Scientist: The target is the flagellar protein FliJ from Comamonadaceae: MKVRTCWSALEIKAEQLVAQLRAETGQSLKLLESLSSSKQRVDQMYHEYHSQATAMTSATGMSGVQNHRQFMLQLQSLRERVDNDIGKTRRYLSVLEQRTVEAETERLKMQSLMDNDKLAVQNYENRREQRNMDELGVMQFNRARAA

The starting design is a 94-residue minibinder: MADDISADIEGAEELVDLIAEMLARVAADDPAAFARLNSRLQRVRDKLGDLLKALDRYEEDGGDDDELDELWDEYGEIVEEINEVADALIRARR

Predicted structure:
């Protein structure tokens, strides 16, 4: 009786997939952190420039007012892009989480099947060894009595 | 008035830095196009630096309203280029 090598091969494949998914999760978490920092920066810039717009005076001139307004519109557009990218990244992270759970579940299943084979081999070897020890004891006993 | 344009130049530099950071995140999808956009941003940084130096000279020399209007016109041209790069980034896929 032998531990079937197919479980070991399948566990290794599942383990490799888990490692790949965890690495990709790590990269996506770093991306999310970078995007969150950009979101904070663009929100702060928007707030500061919105405050400037409400404080603008006639000394600023029409050229300055139009440039400031276009700058604010650009900040709003960049904010929307950052928000969209954050959403995409969070949805991707959710997919990675589900796939990682599935891959780890498959790995544990293969490990359990290996453990079951190991137990079966151990029980077979224990019963075989006990029969050998019983047979040896009977032979030694019979030899001693004949003497 | 000159203080106002100085604050706007600093804000534009901060916006350029944000755009550059965002461009780096999408560069793999179209490296040649985003290398071109990064080159445009570097030229914008150079122009903002030159504009700041021109503003410093204006303040030192006691320039007139015509000179200040020229500084604002140059700032407006730089903002338009920033807007063009930002628009390209916003439409880019990741």
């Amino acid at each position: 009786m032998k531990v079937r090598t197919c479980w070991s091969a399948l566990e290794i494949k599942a383990e490799q997939l888990v490692a790949q998914l965890r690495a990709e999760t790590g990269q996506s978490l770093k991306l999310l952190e970078s995007l969150s920092s950009s979101k904070q920066r663009v929100d702060q810039m928007y707030h500061e420039y919105h405050s400037q717009a409400t404080a603008m005076t006639s000394a600023t001139g029409m050229s300055g007012v139009q440039n400031h307004r276009q700058f604010m519109l650009q900040l709003q557009s960049l904010r929307e892009r950052v928000d969209n990218d954050i959403g995409k990244t969070r949805r991707y992270l959710s997919v990675l989480e589900q796939r990682t759970v599935e891959a780890e579940t498959e790995r544990l299943k293969m490990q359990s099947l290996m453990d079951n084979d190991k137990l079966a081999v151990q029980n077979y070897e224990n019963r075989r060894e006990q029969r050998n020890m019983d047979e040896l004891g009977v032979m030694q006993f019979n030899r001693a009595r004949a003497a | 008035m000159a203080d106002d344009i100085s604050a706007d130049i600093e804000g534009a530099e901060e916006l350029v830095d944000l755009i550059a950071e965002m461009l780096a995140r999408v560069a793999a999808d179209d490296p040649a196009a985003f290398a071109r956009l990064n080159s445009r941003l570097q030229r914008v940084r150079d122009k903002l630096g030159d504009l700041l130096k021109a503003l410093d000279r204006y303040e030192e020399d006691g320039g007139d309203d015509d000179e200040l209007d020229e500084l604002w016109d140059e700032y407006g041209e730089i903002v338009e280029e920033i807007n063009e790069v930002a628009d390209a980034l916003i439409r880019a896929r990741r």

Where do they meet?

Colleague: Along a helical face of FliJ, where hydrophobic Val42, Met45, Phe71 and Leu78 lie among polar Arg41, Asn67, Gln74 and Arg81. The binder's first helix covers the hydrophobic stretch, while its third meets mostly polar residues. All structures and binding outcomes here are computed, with no experiment behind them.

Scientist: What do D8Q and G11F do in the first helix?

Colleague: Predicted binding is stronger, and this mutant becomes the current lead. Binder Gly11 hardly reaches the target, whereas Phe11 rests against FliJ's Met45, Tyr49, Phe71 and Leu75. Gln8 replaces a loosely engaged aspartate and hydrogen-bonds to the target's Gly64 backbone. Filling hydrophobic space probably helps, but either change could contribute.

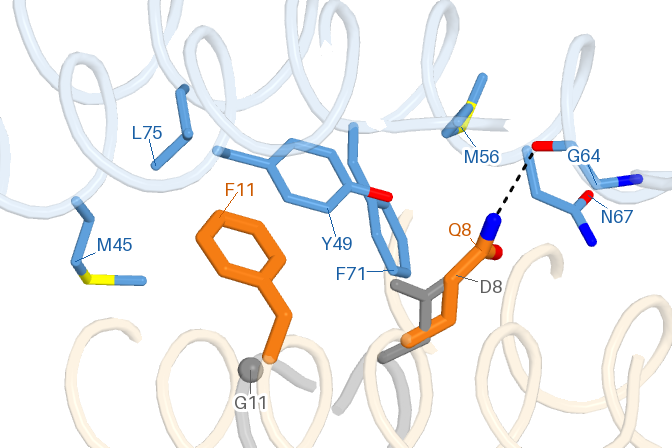
G11F and D8Q near target Met45, Tyr49, Gly64 and Phe71, with old side chains gray, new ones orange and target residues blue. Here and below, any dashes link polar atoms that lie close in one sampled model; the discussion ignores those that don't recur across predictions.

Scientist: What about E14W with V79W?

Colleague: The calculation strongly disfavors them, yielding no reliable bound arrangement. In the current lead, Glu14 touches target Met45, and Val79, in the third helix, touches target Asn67 and Phe71. The tryptophans may be too bulky, though there are no dependable new contacts to confirm that.

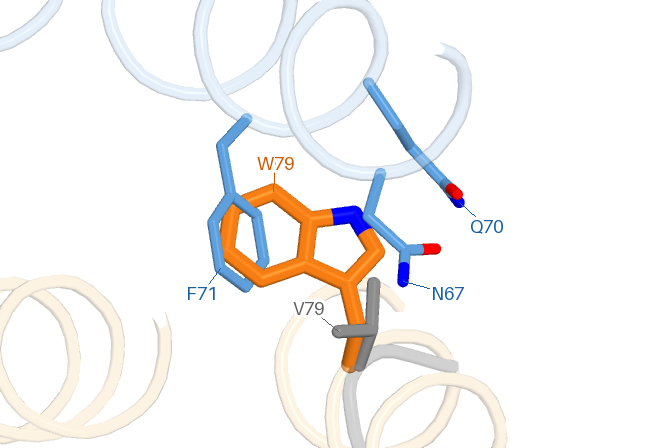
V79W laid onto the earlier design's pose, beside target Asn67, Gln70 and Phe71.

Scientist: And D4Q with N83L?

Colleague: Predicted affinity decreases. Binder position 4 trades a hydrogen bond to target Thr60 for contact with Met56. Leu83 keeps the asparagine's contacts with target Phe71 and Gln74 and adds Gln70, but binder Ile82 leaves Phe71. The lost hydrogen bond may be part of the cost.

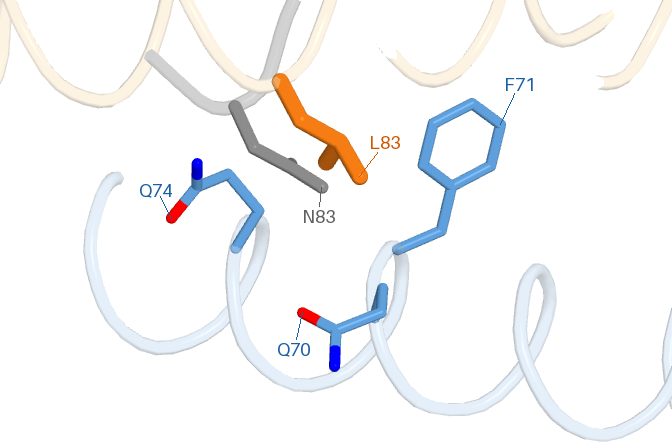
N83L with target Gln70, Phe71 and Gln74.

Scientist: How do N83T and I90V fare in the third helix?

Colleague: Predicted binding is essentially unchanged, so neither is carried forward. Thr83 gives up target Phe71 and hydrogen-bonds to Gln70 instead of Gln74. Val90, like isoleucine, touches target Ser77 and Leu78 and keeps a backbone hydrogen bond to Arg81.

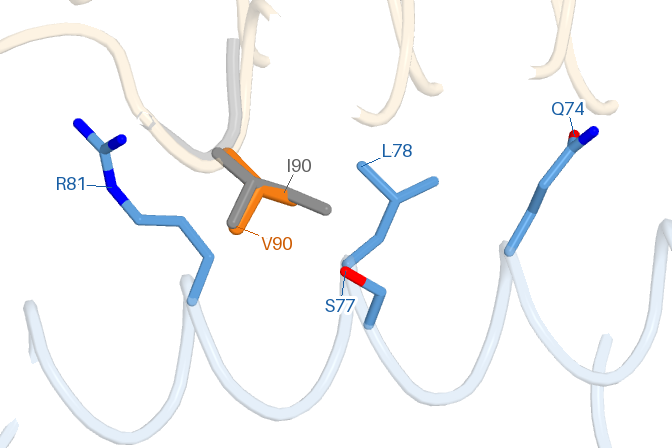
I90V beside target Ser77, Leu78 and Arg81.

Scientist: What happens with A12P and Y75L?

Colleague: The pair is computed to be unfavorable. Pro12 touches target Phe71 as alanine did, while binder Leu75 only grazes the target Asn67 that tyrosine lay against. Proline tends to distort helices, a plausible cause that this mutant doesn't isolate.

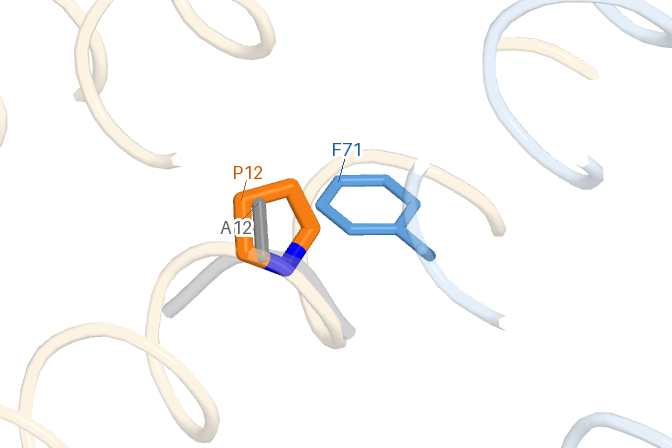
A12P next to target Phe71.

Scientist: And I90E with R94K, near the binder's end?

Colleague: Predicted binding is much weaker. Glu90 forms a salt bridge with target Arg81 but loses the backbone hydrogen bond to it, along with the contacts to Ser77 and Leu78. Binder loop position 94 goes from marginal contact to nothing consistent, and Phe11 loses target Met45 and Leu75. The charge pair apparently cannot repay those losses.

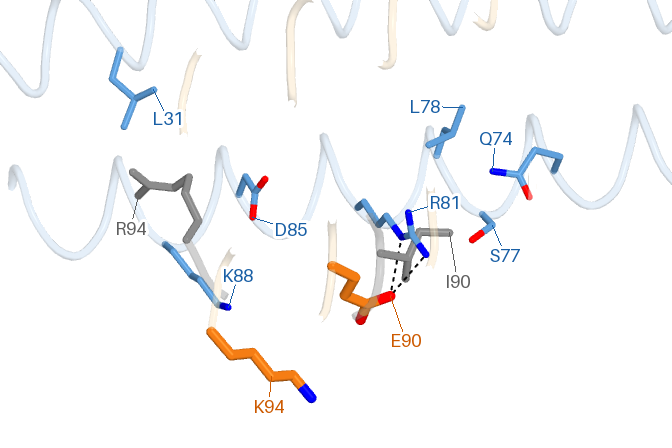
I90E and R94K with target Ser77, Leu78, Arg81 and Asp85.

Scientist: What do L15F and D17W give?

Colleague: A decrease in predicted affinity. Phe15 keeps target Met45 and Phe71 and also reaches Gln74, Leu75 and Leu78, but binder Phe11 loses that Leu75. Trp17 lies against target Arg41, whose salt bridges to binder Asp17 and Glu21 disappear. Those bridges may matter more than the added surface.

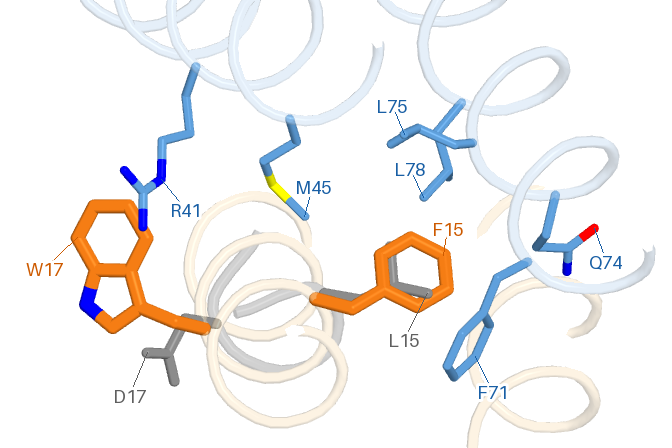
L15F and D17W among target Arg41, Met45, Phe71 and Leu75.

Scientist: Suppose Y75L and I90V come together?

Colleague: Predicted affinity increases, and both join D8Q and G11F in the current lead. The local contacts don't explain it: binder Leu75 scarcely meets target Asn67, and Val90 loses target Leu78 while keeping Ser77 and Arg81. Elsewhere, binder Gln8 gains hydrogen bonds to target Tyr49 and Asn67 and contact with Phe71, so the smaller side chains may let the binder settle differently.

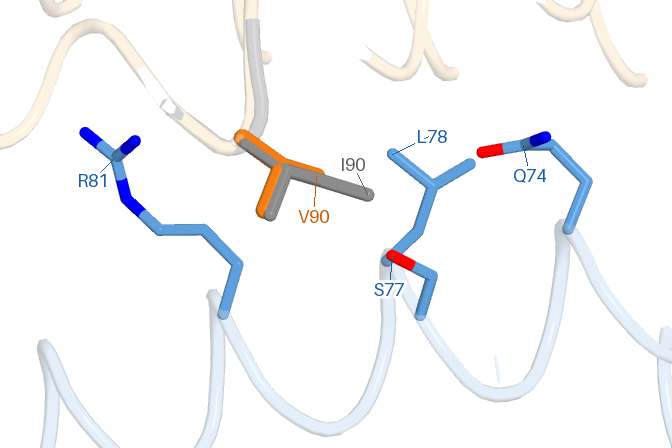
I90V with target Gln74, Ser77, Leu78 and Arg81.

Scientist: How about E21F and R93Q?

Colleague: Predicted binding is weaker. Phe21 lies against target Ser37, Ser38 and Arg41 but cannot make glutamate's salt bridge. Gln93 engages target Arg81 more than arginine did, while binder Met22 loses it. Removing a charge partner for Arg41 is a possible cost.

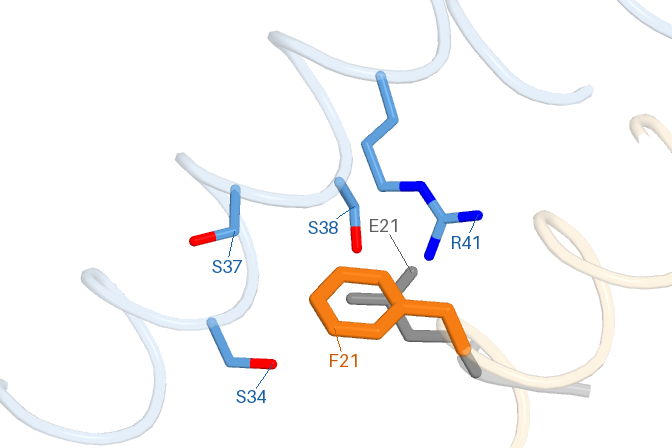
E21F beside target Ser37, Ser38 and Arg41.

Scientist: And A7L with M22F?

Colleague: Predicted affinity holds about level, and the current lead stays. Leu7 reaches target Gln52, where alanine had no stable contact. Phe22 keeps methionine's target partners, Leu78, Arg81 and Val82, and adds Ser38 and Val42. More contact need not mean a better interface.

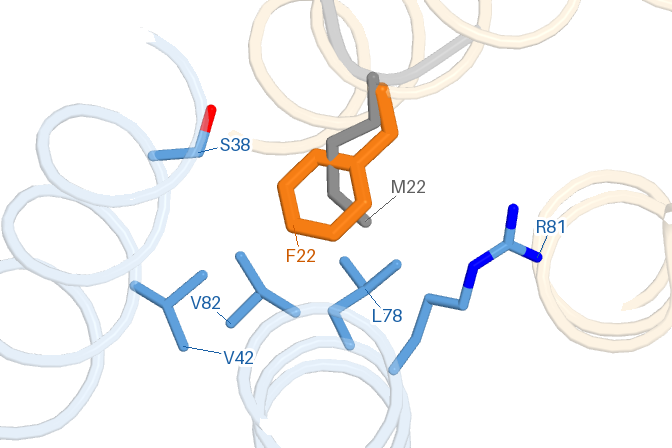
M22F among target Ser38, Val42, Leu78, Arg81 and Val82.

Scientist: What comes of L18I and V79Y?

Colleague: They are computed to be highly unfavorable. Ile18 keeps target Arg41 and Val42 but loses Met45, while Tyr79 touches target Phe71 as valine did. Binder Gln8 also loses its bond to target Asn67, and Phe11 loses target Leu75. Either isoleucine's branching or tyrosine's bulk could disturb the fit.

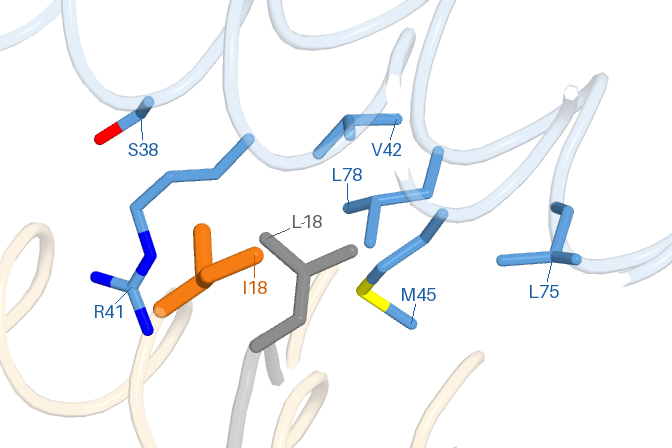
L18I with target Arg41, Val42 and Met45.

Scientist: What about Q8F with D73S?

Colleague: Predicted affinity falls sharply, and the binder has no trustworthy placement. Binder Asp73 only brushes target Ser63, but Gln8 hydrogen-bonds to target Tyr49, Asn67 and the Gly64 backbone. A phenylalanine side chain cannot do that, making Q8F the likelier cause.

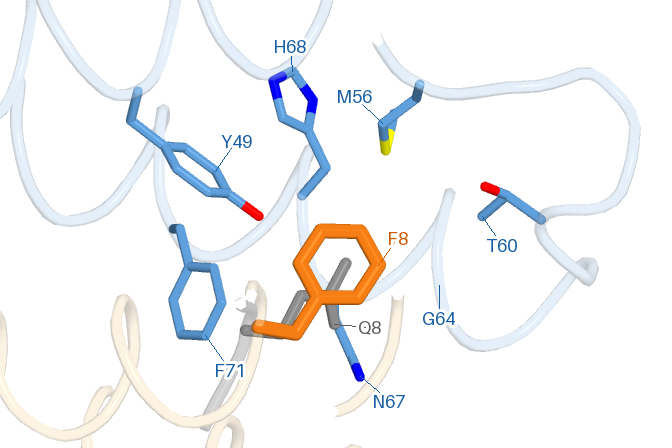
Q8F laid onto the earlier design's pose, near target Tyr49, Gly64 and Asn67.

Scientist: And E21R with V90A?

Colleague: This mutant is disfavored by the calculation. Arg21 puts a positive charge beside target Arg41, replacing a salt bridge with probable repulsion. Ala90 loses valine's contact with target Ser77, and the backbone hydrogen bonds from binder positions 89 and 90 to Arg81 go too. Both changes could hurt.

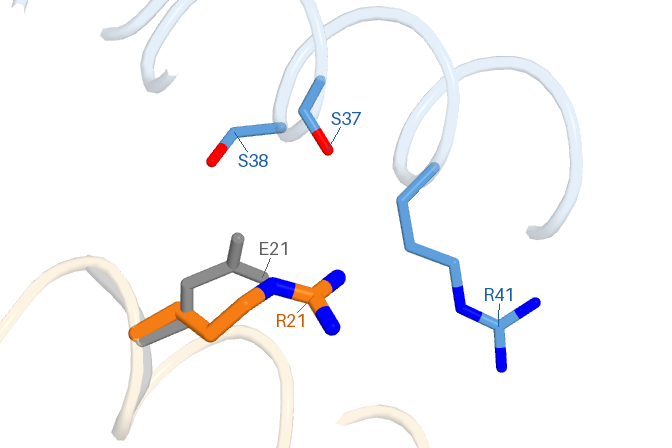
E21R near target Ser37, Ser38 and Arg41.

Scientist: How do L15I and L18V compare with the current lead?

Colleague: Predicted binding is about the same, so they aren't kept. Ile15 retains target Phe71 and exchanges Met45 for Tyr49 and Leu75. Val18 retains target Arg41 and Met45 but loses Val42. Binder Glu21 loses its salt bridge as well, which suggests that bridge isn't indispensable.

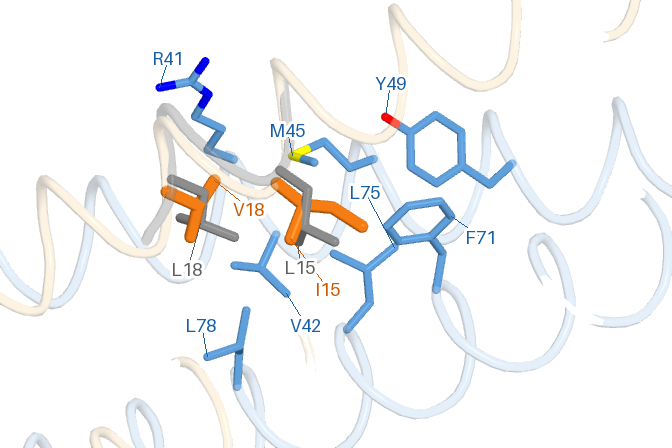
L18V and L15I among target Val42, Met45, Tyr49 and Phe71.

Scientist: What do L89V and V90A do?

Colleague: They weaken predicted binding. Both binder positions lose their backbone hydrogen bonds to target Arg81. Val89 has no consistent contact, and Ala90 touches Arg81 but leaves Ser77. These side chains may help position the helix end so its backbone can bond.

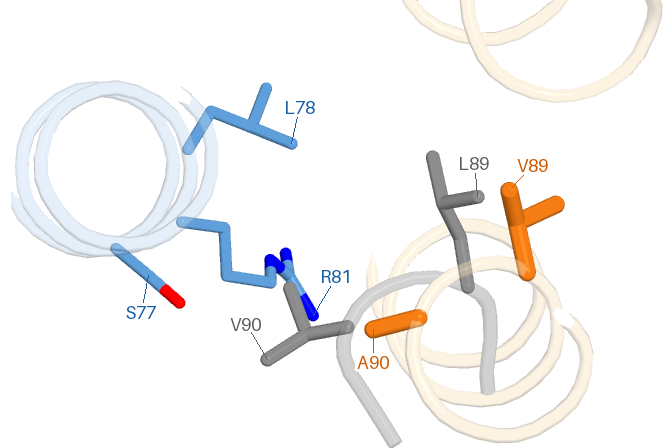
V90A and L89V beside target Ser77, Leu78 and Arg81.

Scientist: And L18K with A92E?

Colleague: The pair is heavily disfavored by the calculation, and no credible complex emerges. Binder Ala92 merely skims target Arg81, whereas Leu18 nestles against target Arg41, Val42 and Met45. Lysine there would bring a charge onto hydrophobic surface next to another positive residue, which seems the likelier problem.

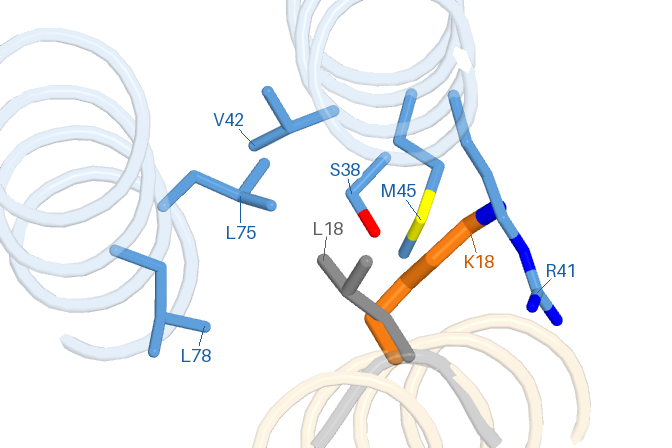
L18K laid onto the earlier design's pose, near target Arg41, Val42 and Met45.

Scientist: What about F11I with L75R?

Colleague: Predicted binding is far weaker. Ile11 keeps target Tyr49 and Phe71 but misses Met45 and Leu75, which the ring reached. Binder Arg75, like the leucine before it, makes only glancing contact. Binder Asp4 and Gln8 also lose hydrogen bonds to target Thr60, Gly64 and Asn67. Losing the ring may loosen this whole end, though arginine could contribute.

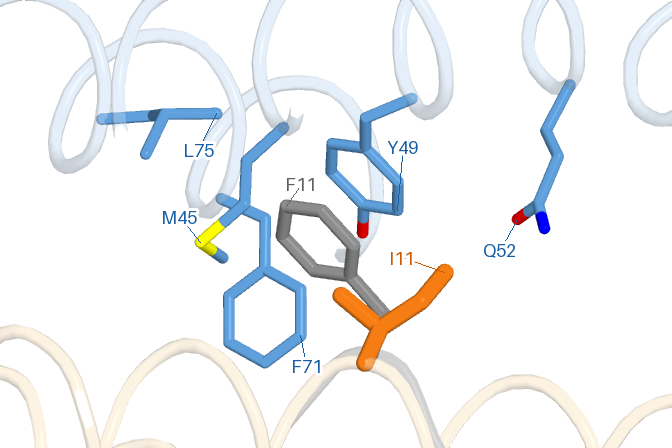
F11I among target Met45, Tyr49, Phe71 and Leu75.

Scientist: Which design is best overall?

Colleague: The one carrying D8Q, G11F, Y75L and I90V. Its predicted binding is much stronger than the starting design's, and its interface is confidently modelled. Its sequence is: MADDISAQIEFAEELVDLIAEMLARVAADDPAAFARLNSRLQRVRDKLGDLLKALDRYEEDGGDDDELDELWDELGEIVEEINEVADALVRARR

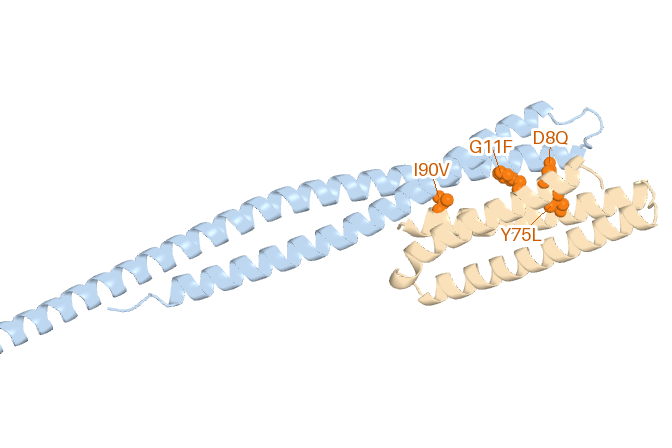
The whole final complex, target pale blue and binder pale orange, with side chains that differ from the start as orange spheres.

Scientist: So what does this target want from a binder?

Colleague: The predictions favor a hydrophobic stripe along the binder's first helix: aromatic Phe11 against target Met45, Tyr49, Phe71 and Leu75, aliphatic residues at 15, 18 and 19, and methionine or phenylalanine at 22. Polar binder residues frame it. Asp4 bonds to target Thr60, Gln8 to Tyr49, Gly64 and Asn67, and Arg25 to Ser34 and Ser38, while acids at 17 and 21 pair with Arg41.

On the third helix, they favor Leu75 and Val90 together, with the backbone at Leu89 and Val90 bonding to target Arg81.

Because the changes come in pairs, what to avoid is an inference. The predictions argue against charge at binder positions 18 and 90, aromatic residues at 8, 17 and 79, replacing the acid at 21, proline at 12, alanine at 90, and giving up the ring at 11.